# Designing a nanobody against a Corallococcus STAS domain

The starting design was a 119-residue nanobody (VHH) with no reliably predicted position on its target, a STAS domain-containing protein from Corallococcus. All structures and binding effects described here came from computation, not laboratory measurement.

Target sequence: MEPSSATVRTLTPTESELAGAGVPLLLADAQRAFSAGVTTLLLDLRRVSRLDARAADTLVRLARRAPGHVRLVLLSPAPSARFILQALRLKEIFEIHEDAAEVLRAAS

Starting nanobody: QVQLVESGGGLVQPGGSLRLSCAASGSGFSIRFMGWYRQAPGEQRESVASMREFGFPYYADSVKGRFTISRDNAKNTVALQMNSLKPEDTAVYYCHAHINSGGVYRNYWGQGTQVTVSS

This is the structural model for those sequences.
Amino acid sequence: MEPSSATVRTLTPTESELAGAGVPLLLADAQRAFSAGVTTLLLDLRRVSRLDARAADTLVRLARRAPGHVRLVLLSPAPSARFILQALRLKEIFEIHEDAAEVLRAAS
Amino acid sequence: QVQLVESGGGLVQPGGSLRLSCAASGSGFSIRFMGWYRQAPGEQRESVASMREFGFPYYADSVKGRFTISRDNAKNTVALQMNSLKPEDTAVYYCHAHINSGGVYRNYWGQGTQVTVSS
């Protein structure tokens, strides 16, 4: 069985887009991706050095806008930040992967 | 492992109704989202309706207002109430679930159930 056209949109948010003045820009970019019909929204956090409760709130707000068939994926930051992802229960909302190749394997 | 079991398809006249049901059986997993896809002969499979644990259901434009998806998280089931059926709704309908088991994410598909809308 082959899925219909799989479309991945990758966003690489800055710390300001996650927890500061840039939040409206990130949410708008996500909304444009959803409106364009993507099947996967991938947020590349590999260069993000800090994740706090404000960033988690932003990610939850983003997830609440996603159509119910869209995969929500984070590319994980450094291992120390992975504890924060679990402590804030983001693993219950997002798939967490280390690189894009893992995302393709998870699709099958 | 996880198995998806669909039921409720069949033959119905235009304007009629059908209710599809799907249950995910097994243990040791969490369901990220569940829903329904359909495929008519010669066409690509398309998403019809889907739900995750939170947020609003998704519906394809062609079924909005006629189909209603509902989910029972305690029983890992999803249902699709299909009203005002049209001949163009004729297709094999597949239950779909995106499931996390031990940190591994996989897509599971049911075997499909035929829905035929014809006079």

Residues are numbered sequentially along each chain, without an antibody numbering scheme. Edits always refer to the nanobody, whose binding loops are CDR1, CDR2 and CDR3. Each design was made from, and compared with, the best one so far, called the baseline.

## Design 1

Under Asn107→Met, predicted affinity for the target went down. This CDR3 edit exchanged a polar amide for a flexible hydrophobic side chain. Neither version settled into a dependable pose, so no contact could explain the decline.

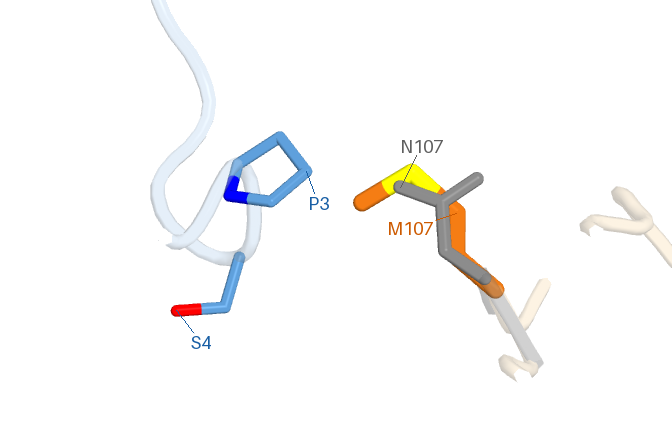
Asn107→Met near target Pro3 and Ser4, with the old binder laid onto the new pose (old side chain gray, new orange, target residues blue). The close-ups each come from a single predicted structure, whose polar contacts are dashed; the discussion ignores those that don't recur across predictions.

## Design 2

Arg52→Phe/Tyr105→Leu was predicted to be detrimental to binding relative to the baseline. The edits removed a positive charge from CDR2 and an aromatic ring from CDR3. The nanobody's placement remained uncertain, leaving the cause unknown.

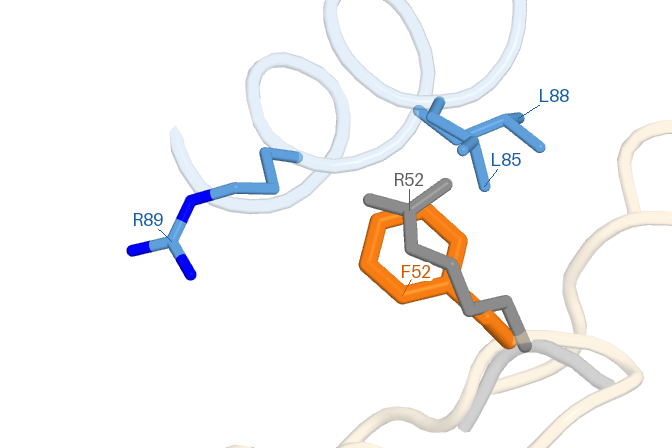
Arg52→Phe near target Leu85, Leu88 and Arg89, with the old binder laid onto the new pose.

## Design 3

Met51→Ile/Tyr58→Leu/Asn107→Arg was tried, and modelled binding dropped. Two branched aliphatic residues in CDR2 and a new charge in CDR3 still yielded no trustworthy interface to interpret.

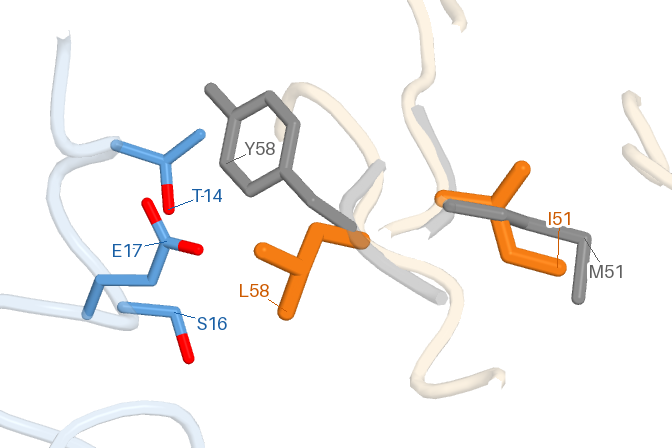
Tyr58→Leu and Met51→Ile near target Thr14, Ser16 and Glu17, with the old binder laid onto the new pose.

## Design 4

With Phe33→Tyr in place, the nanobody was predicted to underperform the baseline. The edit added only a hydroxyl to a CDR1 ring, and without a secure pose its effect could not be traced.

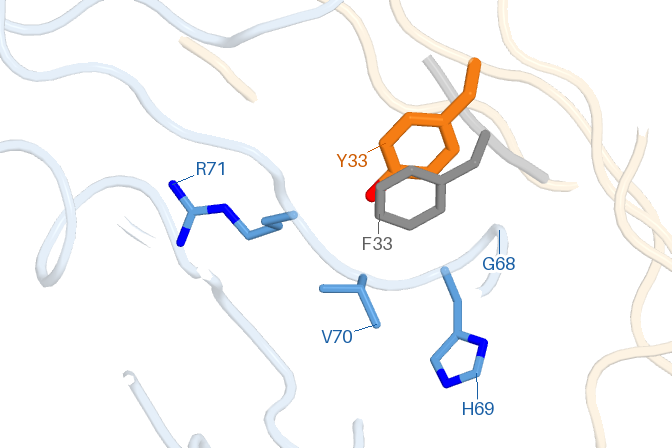
Phe33→Tyr beside target Gly68, His69, Val70 and Arg71.

## Design 5

Under Phe56→Tyr/Tyr105→Trp, computed affinity fell. Enlarging an aromatic side chain in both CDR2 and CDR3 left the binding mode unresolved. The starting sequence remained the baseline.

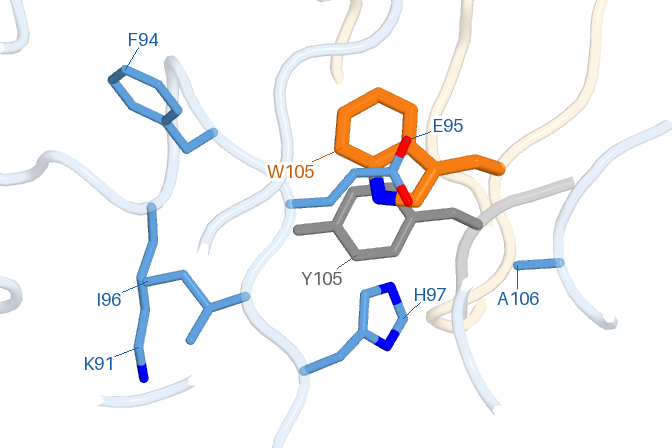
Tyr105→Trp near target Lys91, Phe94, Glu95, Ile96, His97 and Ala106.

## Design 6

His98→Arg was predicted to be strongly beneficial for binding, and it became the baseline. A well-defined pose now emerged. Arg98, in CDR3, formed a salt bridge with target Glu95, hydrogen-bonded to the backbone of target Ala106 and lay against target Arg71.

Arginine is longer than histidine and reliably charged, which probably let it reach both the carboxylate and the backbone. The like charge of target Arg71 was evidently tolerated, perhaps because Glu95 offset it.

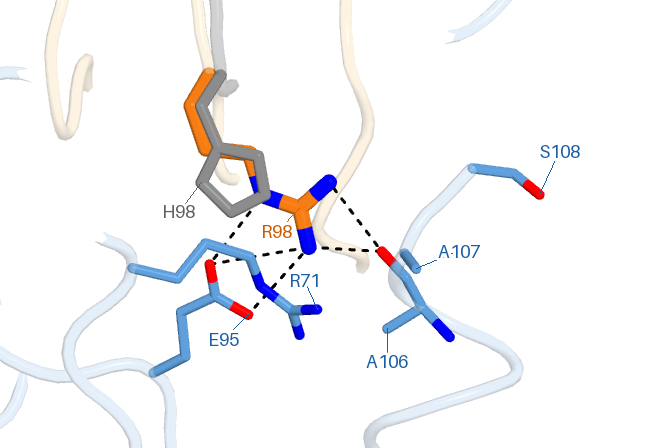
His98→Arg among target Arg71, Glu95, Ala106, Ala107 and Ser108.

## Design 7

Tyr58→Arg was tried, and modelled binding dropped sharply. In the baseline, this CDR2 tyrosine rested on the target loop formed by Pro67, Gly68 and His69. With arginine there, the whole pose became uncertain again. A broad ring probably suited this loop, which offered no acidic partner for a flexible cation.

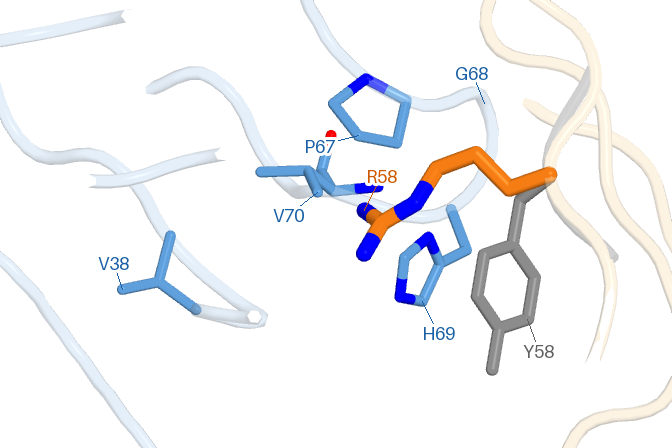
Tyr58→Arg near target Pro67, Gly68 and His69, with the variant laid onto the earlier design's pose.

## Design 8

With Arg32→Leu/Glu53→Arg/Val104→Pro in place, the nanobody was predicted to outbind the baseline, and all three edits were kept. In CDR1, Arg32 had touched target Glu92 and hydrogen-bonded to the backbone of Lys91. Leu32 gave up that bond but packed across target Glu92, Ile93 and Glu95.

In CDR2, Glu53 had lacked a steady partner, whereas Arg53 formed a salt bridge with target Glu92 despite the nearby positive charge of target Arg89. CDR3 position 104 made no lasting contact before or after, although neighboring Tyr105 gained a hydrogen bond to the backbone of target Ile96. Broader packing and better charge pairing were plausible causes, but no single edit could be credited.

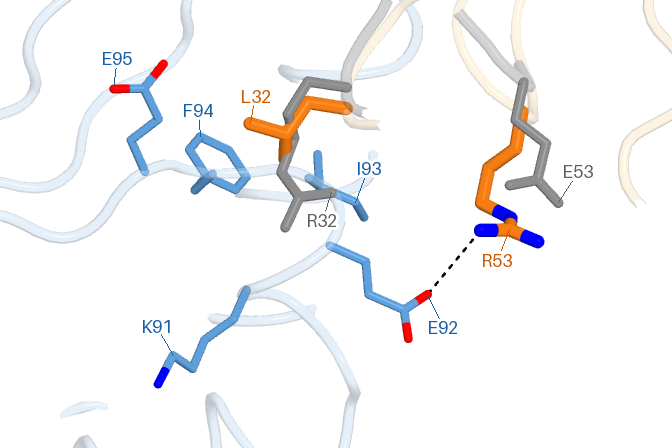
Arg32→Leu and Glu53→Arg beside target Lys91, Glu92, Ile93, Phe94 and Glu95.

## Design 9

Under Tyr58→Lys, predicted affinity went down steeply. Lys58 left the target's Pro67–His69 loop to lie against Arg65 and hydrogen-bond to its backbone. Nanobody Phe56 picked up target Arg64, but Phe33 lost target Val70 and Arg71, and Ser50 lost His69. As with arginine, replacing the ring with a cation seemed to unsettle the interface well beyond position 58.

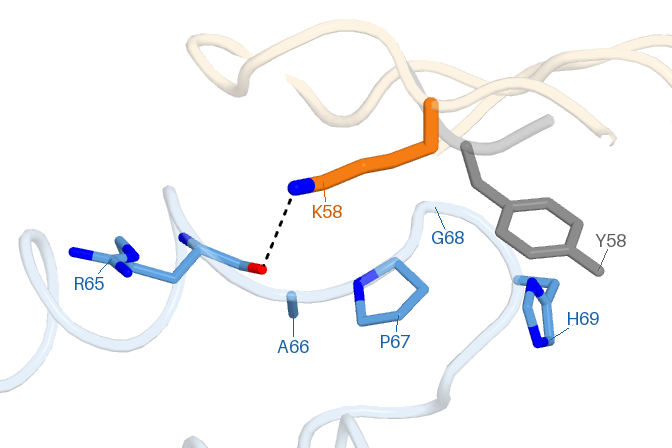
Tyr58→Lys beside the target stretch from Arg65 to His69.

## Design 10

Phe33→Trp/Ser50→Gly/Phe54→Thr was predicted to be severely detrimental to binding. Phe33 had covered target Gly68 through Arg71, while the bulkier Trp33 reached only Gly68 and His69. In CDR2, Gly50 lost serine's contact with target His69 and its hydrogen bond to the Gly68 backbone. Thr54 kept target Ile93 but not the helical residues Ala63 and Arg64.

Elsewhere, nanobody Phe56 gained target Arg64, but Leu32 lost Glu95 and Asn107 lost a hydrogen bond to the Ala107 backbone. Every edited position gave up contacts, so the penalty may have been shared.

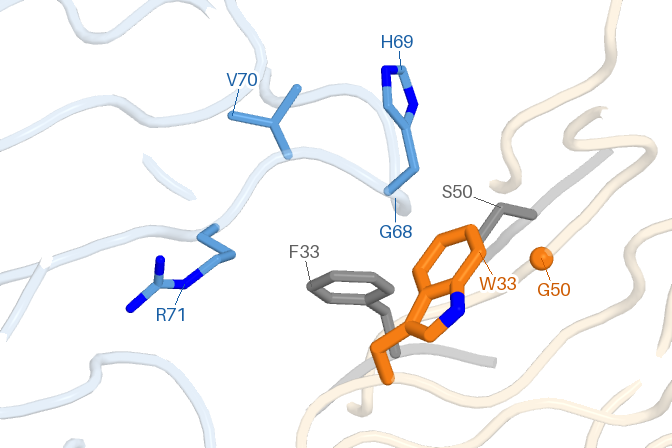
Phe33→Trp and Ser50→Gly beside target Gly68, His69, Val70 and Arg71.

## Design 11

Tyr58→Phe/Tyr105→Met was tried, and modelled binding dropped. Phe58 held target Gly68 and His69 but not Pro67. Tyr105 had lain along a target strand, packing against Glu95 and His97 and hydrogen-bonding to the Ile96 backbone. Met105, with neither ring nor hydroxyl, retained only Glu95. This pair alone could not show which edit mattered more.

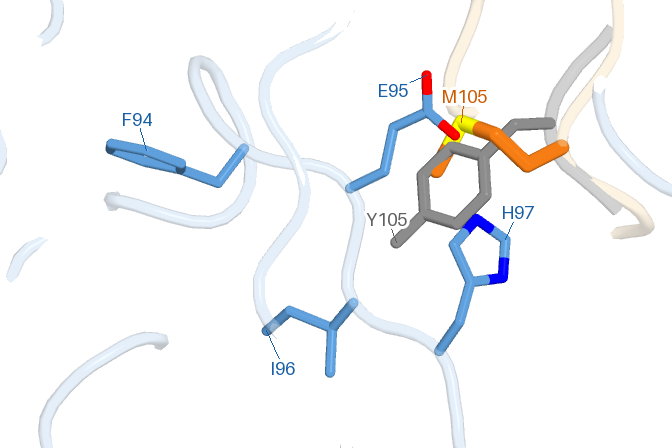
Tyr105→Met beside target Phe94, Glu95, Ile96 and His97.

## Design 12

With Tyr58→Phe alone, the nanobody was predicted to bind about as well as the baseline, which stayed unchanged. Phe58 still rested on target Pro67 and His69, although its contact with Gly68 lapsed, as did that of nanobody Phe56 with target Arg65.

The hydroxyl at position 58 therefore seemed dispensable when the ring remained. This also pointed to Tyr105→Met as the likely source of the decline in design 11.

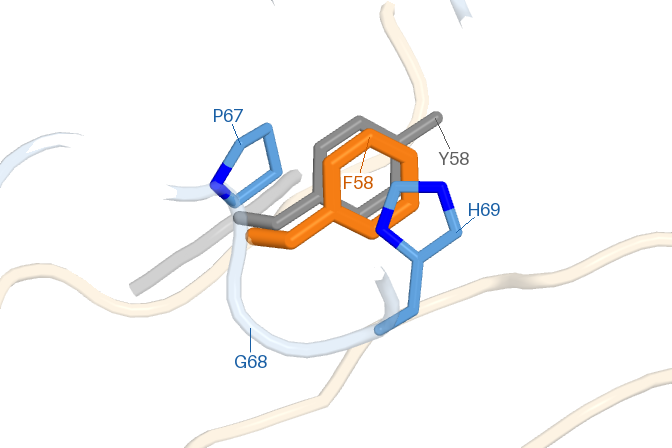
Tyr58→Phe beside target Pro67, Gly68 and His69.

## Design 13

Under Ser30→His/Ser50→Pro/Tyr58→Ile, computed affinity fell substantially. In CDR1, His30 packed against target Glu92, which serine had only grazed. Pro50 kept target His69 but could not donate a hydrogen bond to the Gly68 backbone, and Ile58 touched only Pro67.

Nanobody Arg52 gained hydrogen bonds to the target backbone at Ala63, Ala66 and Gly68. However, Phe33, Phe54 and Arg98 lost packing with target Gly68, Ala63 and Arg71, respectively. The new bonds apparently did not compensate, though the three edits could not be separated.

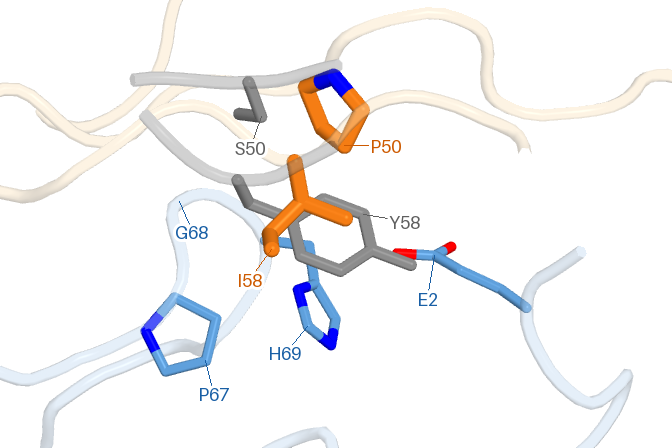
Tyr58→Ile and Ser50→Pro near target Glu2, Pro67, Gly68 and His69.

## Design 14

Phe54→Leu/Phe56→Pro was predicted to be beneficial for binding, and this CDR2 pair entered the baseline. Leu54 preserved packing with target Arg64 and Ile93 while releasing Ala63. Phe56 had touched only target Arg65, whereas Pro56 met both Arg65 and Ala66 and formed a backbone-to-backbone hydrogen bond with Gly68.

Nanobody Arg52 gained packing with target Gly68, and Arg53 gained Ile93 and a hydrogen bond to the Arg89 backbone. Phe33 lost target Val70. Smaller side chains and proline's restricted backbone may together have seated CDR2 more snugly at the end of the target helix.

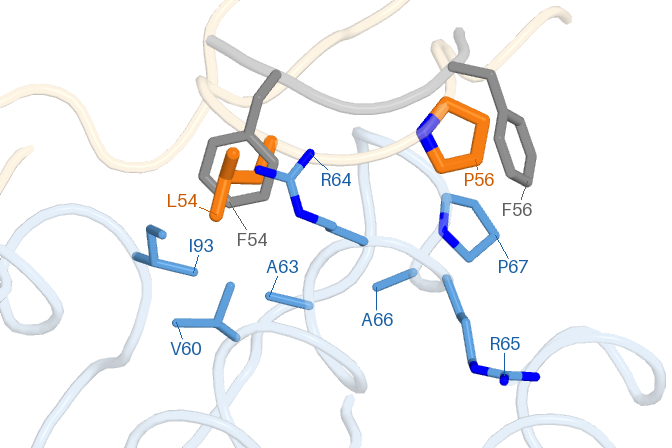
Phe56→Pro and Phe54→Leu near target Ala63, Arg64, Arg65, Ala66 and Ile93.

## Design 15

Phe33→Ser/Gly55→Ser/Tyr105→Glu was tried, and modelled binding dropped heavily. Ser33 merely brushed target Gly68, where phenylalanine had packed against His69 and Arg71. Glu105 lost all of tyrosine's contacts, possibly in part through repulsion from target Glu95.

In CDR2, Ser55 hydrogen-bonded to the backbone of target Ala63 and Ala66, which glycine had scarcely touched, and Ser50 gained a bond to the His69 backbone. Yet Pro56 lost its hold on target Arg65, Ala66 and Gly68. The added polar contacts seemed a poor exchange for the packing of three rings.

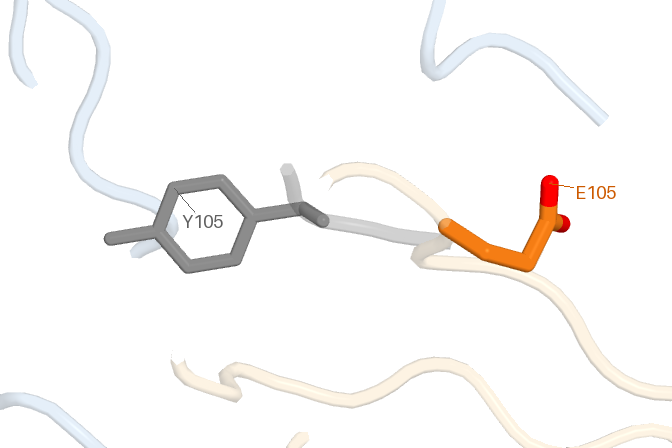
Tyr105→Glu, with the old binder laid onto the new pose and no target residue close enough to be drawn.

## Design 16

With Tyr58→Phe/Tyr105→Asn/Asn107→Ser in place, the nanobody was predicted to underperform the baseline. Phe58 kept target Gly68 and His69 but lost Pro67, and Asn105 found no stable partner. The shorter Ser107 only skimmed the target's terminal Ser108, whose backbone Asn107 had hydrogen-bonded.

Nanobody Asn100 gained a bond to the backbone of target Phe94, but Arg53 lost its Arg89 backbone bond and Ile93 contact, and Pro56 lost Arg65. Since Tyr58→Phe had been about neutral on an earlier baseline, the CDR3 edits were the likelier cause.

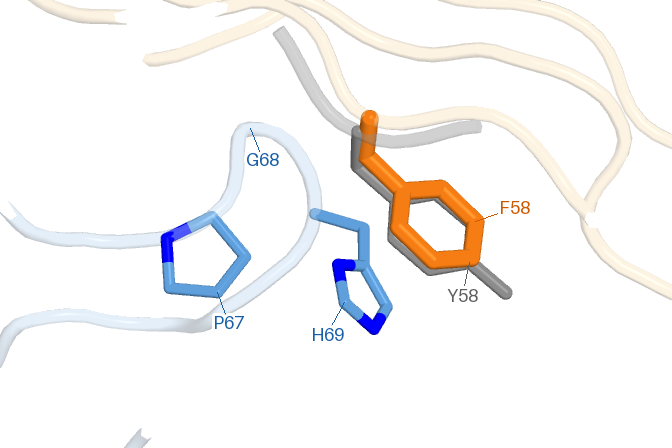
Tyr58→Phe next to the target loop residues Pro67, Gly68 and His69.

## Design 17

Under Ser30→Tyr/Leu32→Ile/Gly55→Ile, predicted affinity went down sharply. Tyr30 leaned on target Lys91, replacing serine's faint contact with Glu92. Ile32 kept target Glu92 and Ile93 but lost Glu95. Ile55 packed against target Ala63, Arg64 and Ile93, far more than glycine had done.

Nanobody Tyr37, Arg52 and Arg53 gained contacts with target His69, the Ile93 backbone and Glu92, respectively. Meanwhile Phe33 lost target Arg71, Ser50 lost His69, and Arg52 lost its bond to the Pro67 backbone. Added bulk may have shifted the loops, but the contacts did not fully explain so large a decline.

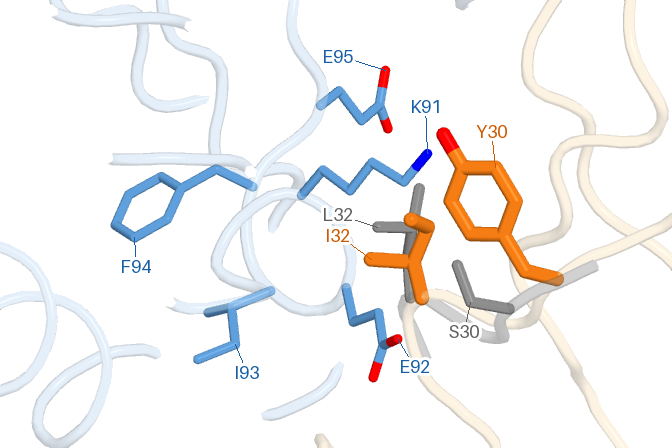
Leu32→Ile and Ser30→Tyr beside target Lys91, Glu92, Ile93, Phe94 and Glu95.

## The resulting nanobody

Design 14 was the best overall, carrying Arg32→Leu/Glu53→Arg/Phe54→Leu/Phe56→Pro/His98→Arg/Val104→Pro. It had a confidently modelled interface and was predicted to bind far better than the starting design.

Final sequence: QVQLVESGGGLVQPGGSLRLSCAASGSGFSILFMGWYRQAPGEQRESVASMRRLGPPYYADSVKGRFTISRDNAKNTVALQMNSLKPEDTAVYYCHARINSGGPYRNYWGQGTQVTVSS

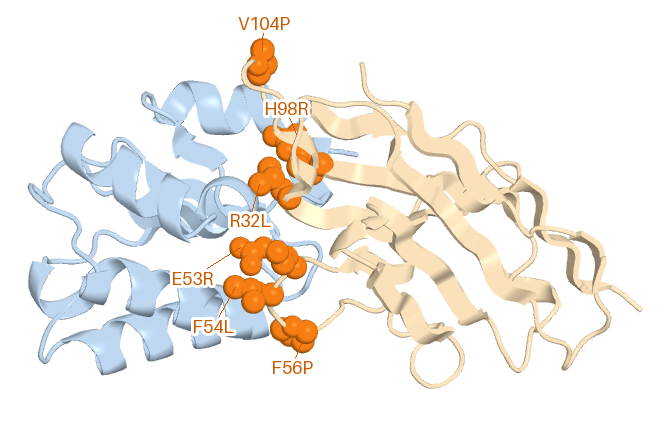
The final complex, with the target pale blue, the nanobody pale orange and side chains that differ from the start as orange spheres.

## What this target wants from a binder

The predictions favored positive charges placed at two target glutamates. Nanobody Arg98, paired with Glu95, was the one gain isolated by a single edit. Arg53, paired with Glu92, arrived as part of a favorable group.

They also favored aromatic rings of the right size: tyrosine or phenylalanine at nanobody position 58 over the target's Pro67–His69 loop, Phe33 against His69 and Arg71, and Tyr105 along the Glu95–His97 strand. Around target Ile93, the best design used leucines at positions 32 and 54, with Pro56 nearby against Arg65 and Ala66.

Hydrogen bonds to the target backbone completed the modelled interface. Nanobody Ser50 and Pro56 bonded to Gly68, Arg52 to Pro67 and Val70, Asn100 to Lys91, and Asn107 to Ser108. Arg52 also packed against target Leu72 and Ile93.

The predictions most clearly disfavored arginine or lysine at nanobody position 58. Designs that replaced Phe33, Ser50 or Tyr105, or enlarged Ser30 or Gly55, also fared worse, although mostly alongside other edits. New contacts generally did not pay when established ones along the target's Pro67–Arg71 stretch were lost.